# Reviewing an antibody Fv designed against an Alteromonadales carrier domain

The starting design is an antibody Fv that sits across helices and loops of a carrier domain-containing protein from Alteromonadales. All structures and binding outcomes here are computed predictions, not measurements.

Target: MADFKEVYEEIVELILELKDFEEEDISAGMSFEELSLDSLDFIEMQVSMKKKFQVVIKPEVFESGEISTLSQMCDYVVSLQEEAVA

Starting design: VH: QVQLVQSGAEVKKPGASVKVSCKASGYTFTSQAIGWFRQAPGQGLEWIGDIDPDDGDTNYNEIFKGKATMTADTSTNTAYMELSSLRSEDTAVYYCSRALSSGIYGYWGQGTLVTVSS VL: DIQMTQRPDSLSASVGDRVTMSCKSSQSLLDSYYNDNTLTWYQQKPGQPPKLLIYWASANFSGVPDRFSGSGSGTDFTFTISSLQPEDIATYYCQNNVHDPITFGQGTKVEIK

Numbering runs sequentially along each chain. In CDR-L1, light Tyr33 and Tyr34 rest against the target helix bearing Phe4, Lys5 and Tyr8, while light Asn35 and Asp36 meet the target loop around Ser27. Light Trp56 covers target Ala28, Gly29 and Ser71, and light Tyr55 reaches target Gln72 and Asp75. Heavy Ser101 and Ser102 engage target Phe4 and Asp75, and CDR-H1 hydrogen-bonds to target Glu82.

Each trial mutates the template, the best design so far, and is compared with it.

## Trial 1: light Thr38 to Ala and Phe61 to Tyr

Predicted affinity rises, and this variant becomes the template. Light position 38 has no steady target contact in either form. Light Tyr61 grazes target Gln72, as the phenylalanine does, and also Asp75. Elsewhere, heavy Tyr27 settles against target Glu82, while heavy Ser31 and Gln32 lose their hydrogen bonds to it. These mixed changes leave the gain unexplained.

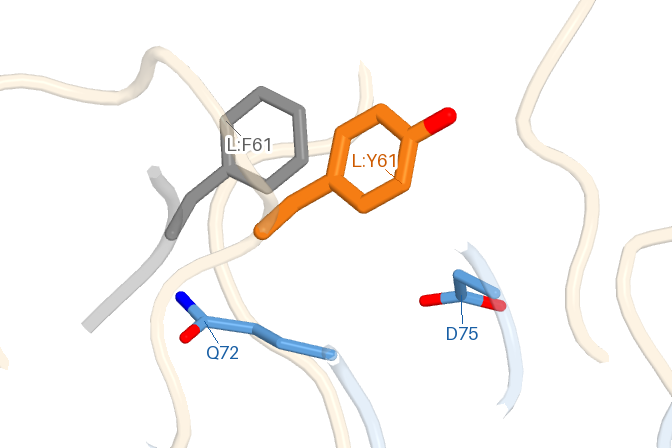
Light Phe61 to Tyr beside target Gln72 and Asp75, with the old side chain gray, the new one orange and target residues blue. Only one of the repeated predictions is pictured each time, with dashes for its possible hydrogen bonds; the text follows the consensus of the predictions, so the two can differ.

## Trial 2: heavy Arg98 to Ser and Leu100 to Glu, light Asp36 to Pro

The variant ranks far worse and cannot be placed reliably on the target. In the template, heavy Arg98 forms a salt bridge with target Glu82, and light Asp36 hydrogen-bonds to target Ser27 and the Gly29 backbone. Losing either could matter, as could adding a negative charge near target Asp75.

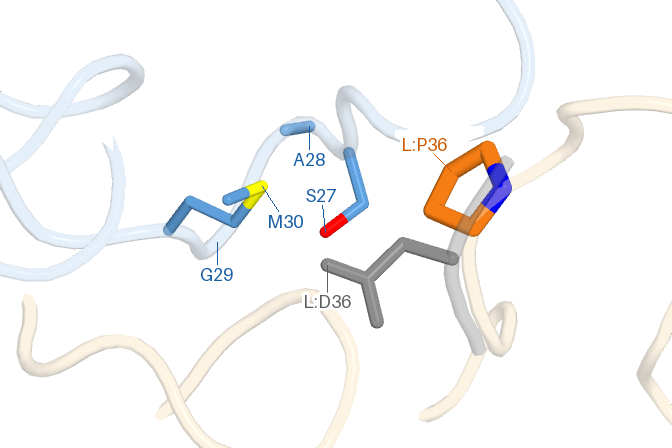
Light Asp36 to Pro, laid onto the template's pose, with target Ser27 through Met30.

## Trial 3: heavy Tyr27 to Gly, light Asn35 to Ala

Predicted affinity falls sharply, and no dependable pose emerges. Glycine removes the ring lying against target Glu82 and may loosen CDR-H1. Alanine cannot reproduce the asparagine's hydrogen bonds to the backbone of target Glu24 and Ile26, and offers Ser27 less surface.

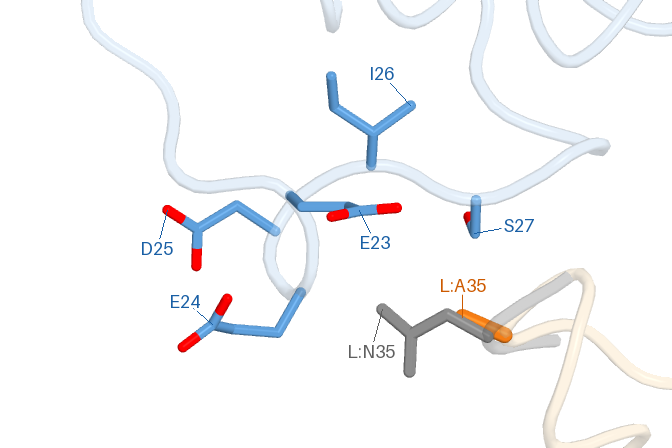
Light Asn35 to Ala beside target Glu23 through Ser27.

## Trial 4: light Tyr34 to Met and Ser62 to Gln

This pair is predicted to be very damaging, leaving the binding mode uncertain. Light Tyr34 nestles among target Phe4, Tyr8 and Ala28, whereas light Ser62 only brushes Gln72. Replacing a flat ring with a flexible chain is therefore the likelier cause.

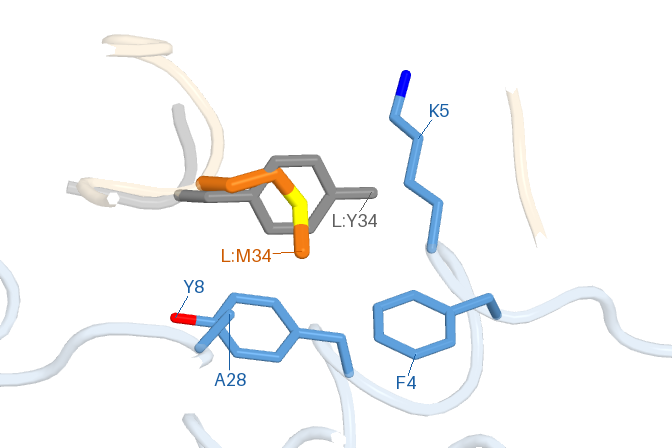
Light Tyr34 to Met with target Phe4, Lys5, Tyr8 and Ala28.

## Trial 5: heavy Thr28 to Leu, light Asn35 to Lys

The design ranks better, and both mutations are carried forward. Heavy Leu28 makes hydrophobic contact with target Met1 and Val85, which threonine hardly reaches. Light Lys35 gives up the asparagine's hydrogen bonds but lies along target Glu24 and Ser27, where a positive charge may suit the acidic surroundings. Either mutation could supply the gain.

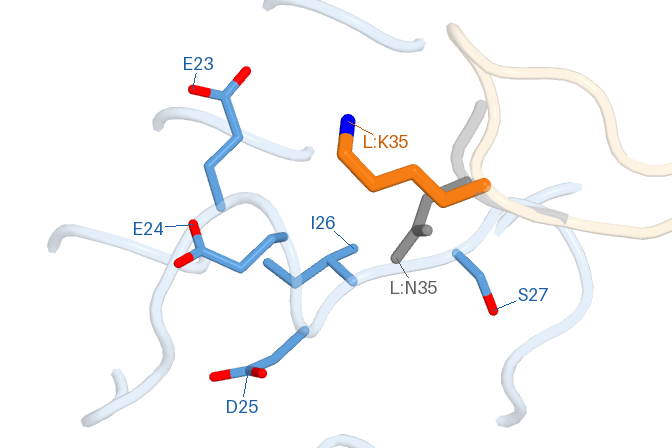
Light Asn35 to Lys beside target Glu23 through Ser27.

## Trial 6: heavy Ser101 to Thr, light Tyr33 to Val and Tyr61 to Gly

Together these are expected to hurt badly, and the pose is unresolved. Valine lacks the ring and hydroxyl with which light Tyr33 covers target Lys5 and Tyr8 and bonds to Glu9. Branched threonine might also crowd target Phe4, and glycine might slacken CDR-L2.

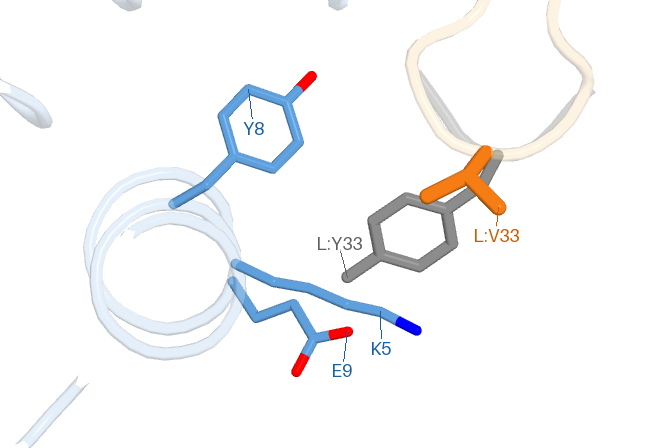
Light Tyr33 to Val with target Lys5, Tyr8 and Glu9.

## Trial 7: light Tyr34 to Leu, Asp36 to Asn and Asn60 to Met

Predicted affinity falls steeply, with no trustworthy placement. Leucine is hydrophobic but may fit target Phe4 and Tyr8 less well than a ring. Asparagine removes the charge facing target Ser27 and Gly29, possibly weakening those hydrogen bonds. Light Asn60 bonds to target Gln72 through its backbone, which methionine could in principle preserve.

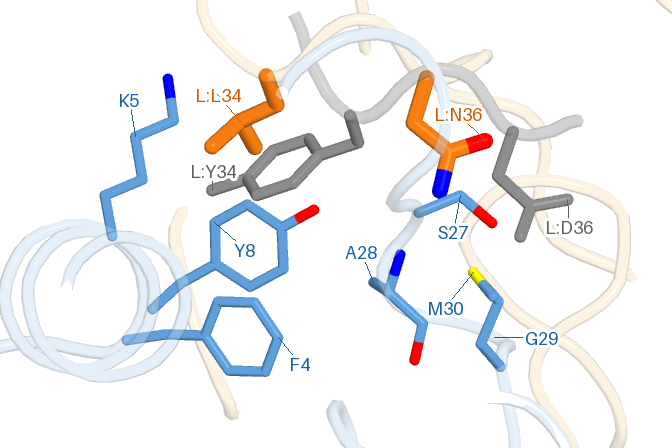
Light Tyr34 to Leu and Asp36 to Asn with target Phe4, Tyr8 and Ser27 through Met30.

## Trial 8: light Leu30 to Phe and Asn60 to Arg

The pair is predicted to be tolerated, ranking about the same, so the template stays. Light position 30 makes no lasting target contact either way. Light Arg60 keeps the backbone hydrogen bond to target Gln72, an interaction that needs no particular side chain.

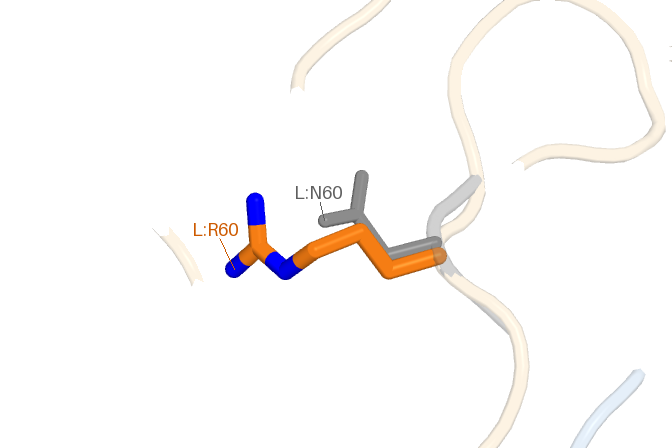
Light Asn60 to Arg, with no target residue near enough to draw.

## Trial 9: heavy Leu28 to Gly, Ser31 to Asp and Arg98 to Asn

This combination ranks far worse and yields no credible pose. It removes the leucine touching target Met1 and Val85, deletes the salt bridge to Glu82, and replaces a hydrogen-bond partner of that glutamate with another acid. Charge repulsion plausibly contributes.

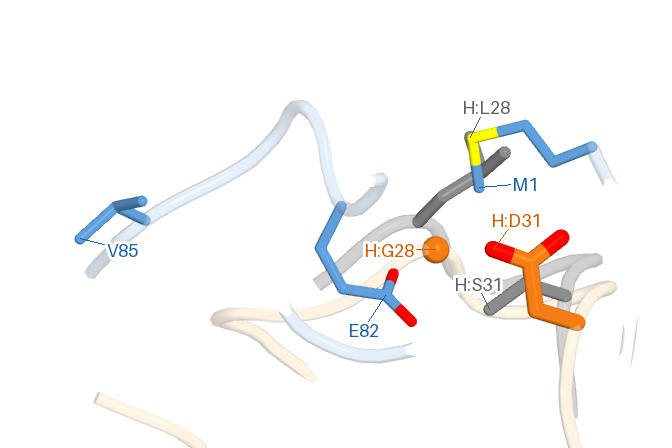
Heavy Ser31 to Asp and Leu28 to Gly with target Met1, Glu82 and Val85.

## Trial 10: light Trp56 to Gln and Ala59 to Met

A large fall in predicted affinity follows, and the docking becomes unreliable. Light Trp56 lies over target Ala28 and Gly29 and hydrogen-bonds to Ser71. Glutamine can donate a hydrogen bond but probably cannot replace that broad surface. Methionine also adds bulk near target Gly29.

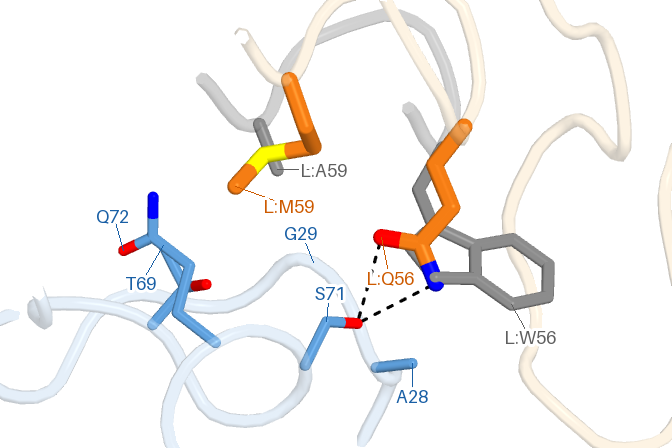
Light Trp56 to Gln and Ala59 to Met with target Ala28, Gly29, Thr69, Ser71 and Gln72.

## Trial 11: light Tyr33 to Trp and Asp36 to Tyr

These mutations are predicted to be severely damaging, and no clear pose remains. Tryptophan lacks the hydroxyl available to target Glu9, and tyrosine may be too large for the aspartate's place beside target Ser27 and Gly29.

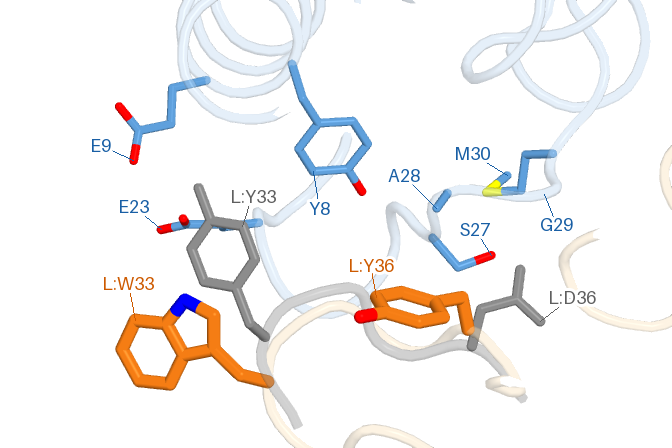
Light Asp36 to Tyr and Tyr33 to Trp, laid onto the template's pose, with target Tyr8, Glu9 and Ser27 through Met30.

## Trial 12: heavy Leu100 to Ile, light Trp56 to Val and Tyr61 to His

The variant ranks worse. Light Val56 loses the tryptophan's contact with target Ala28 and Gly29 and only skims Ser71, while light Asp36 lets go of target Ser27. A new hydrogen bond from light His61 to target Asp75 apparently does not compensate. Heavy position 100 stays in marginal contact.

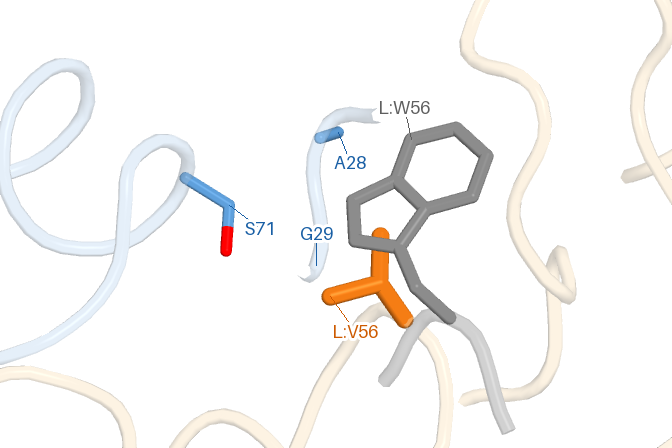
Light Trp56 to Val with target Ala28, Gly29 and Ser71.

## Trial 13: heavy Ile104 to Thr, light Tyr33 to Glu

Predicted affinity holds about level, and the template is kept. Light Glu33 trades the tyrosine's contacts with target Tyr8 and Glu9 for a salt bridge to Lys5, perhaps offset by repulsion from Glu9. Heavy position 104 has no steady contact, although heavy Gln32 and Ser101 gain hydrogen bonds to target Glu82 and Asp75, respectively.

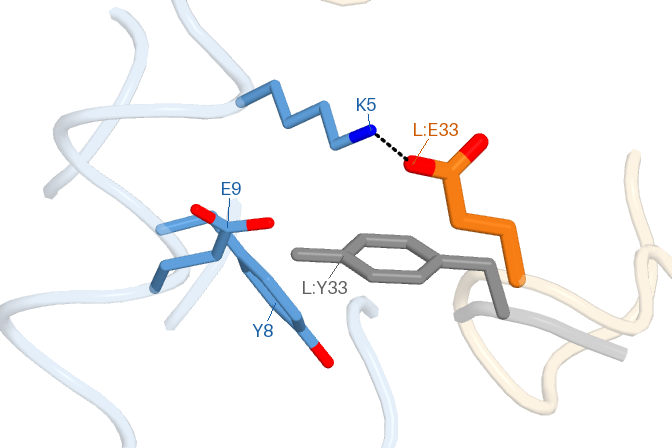
Light Tyr33 to Glu with target Lys5, Tyr8 and Glu9.

## Trial 14: light Tyr55 to Ile, Asn60 to Arg and Ile102 to Leu

Predicted affinity rises greatly, and all three mutations enter the template. Yet light Ile55, a framework residue, loses the tyrosine's hydrogen bonds to target Gln72 and Asp75. Light Arg60 merely grazes Gln72, and light position 102 still has no steady contact.

Meanwhile, heavy Ser31 and Gln32 gain contacts with target Glu82, and the heavy Ser101 backbone bonds to Asp75. A smaller residue at light 55 may let the heavy loops settle. However, the same gains appear in trial 13 without benefit, so contacts do not fully explain this result.

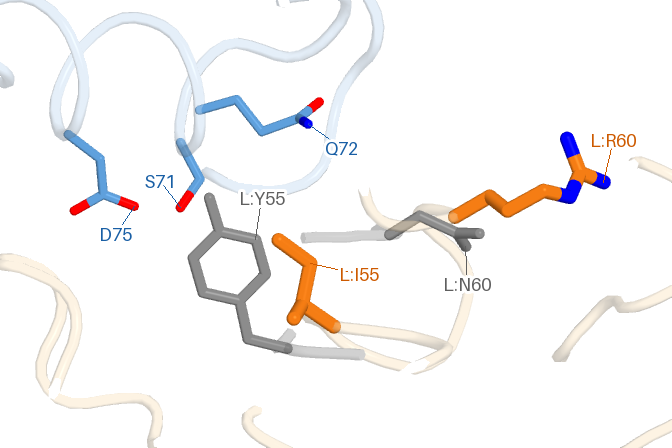
Light Tyr55 to Ile and Asn60 to Arg with target Ser71, Gln72 and Asp75.

## Trial 15: light Tyr34 to Phe and Tyr61 to Arg

The design ranks far worse. Light Phe34 retains the tyrosine's contacts and adds target Lys5, while light Arg61 gains a salt bridge to target Asp75. Heavy Ser31 and Gln32, however, lose their hold on target Glu82. The Fv may shift at the heavy chain's expense, but the local contacts do not explain so large a drop.

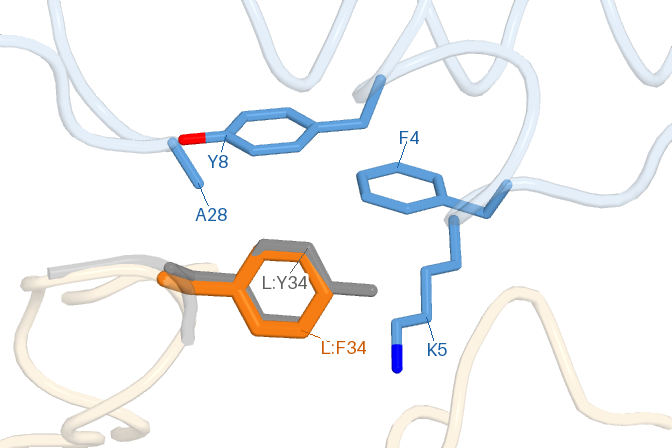
Light Tyr34 to Phe with target Phe4, Lys5, Tyr8 and Ala28.

## The resulting design

The best design comes from trial 14. It ranks far better than the start and has a confidently predicted interface. It carries heavy Thr28 to Leu, plus light Asn35 to Lys, Thr38 to Ala, Tyr55 to Ile, Asn60 to Arg, Phe61 to Tyr and Ile102 to Leu.

Final design: VH: QVQLVQSGAEVKKPGASVKVSCKASGYLFTSQAIGWFRQAPGQGLEWIGDIDPDDGDTNYNEIFKGKATMTADTSTNTAYMELSSLRSEDTAVYYCSRALSSGIYGYWGQGTLVTVSS VL: DIQMTQRPDSLSASVGDRVTMSCKSSQSLLDSYYKDNALTWYQQKPGQPPKLLIIWASARYSGVPDRFSGSGSGTDFTFTISSLQPEDIATYYCQNNVHDPLTFGQGTKVEIK

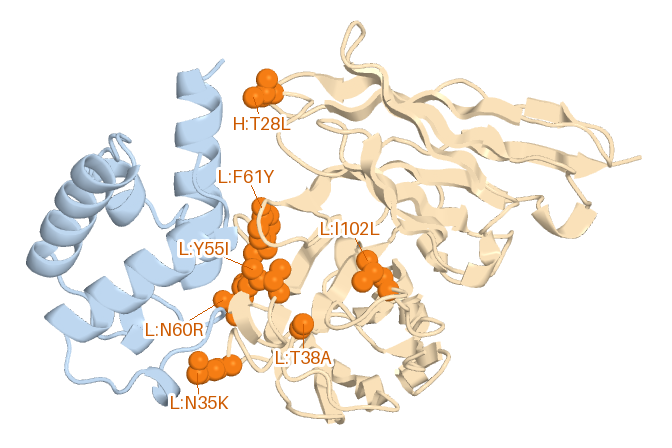
The final complex, with the target pale blue, the binder pale orange and side chains that differ from the start as orange spheres.

## What the target wants

Every trial combines mutations, so preferences at single positions are inferred. The predictions favor light Tyr34 against target Phe4 and Tyr8, a short acidic light Asp36 at target Ser27 and Gly29, and the broad ring of light Trp56 over target Ala28, Gly29 and Ser71. Every variant replacing one of these ranks worse.

They also favor small polar residues at heavy 101 and 102 facing target Asp75, and hydrogen-bond donors at heavy 31 and 32 facing target Glu82, with heavy Arg98 retained. Light Lys35, light Ile55 and heavy Leu28 belong to combinations predicted to be advantageous, and light 33 accommodates tyrosine or glutamate.

The predictions argue against new acids near target Asp75 or Glu82, glycine substitutions in the contacting loops, and replacing light Tyr61 to gain a bond to Asp75.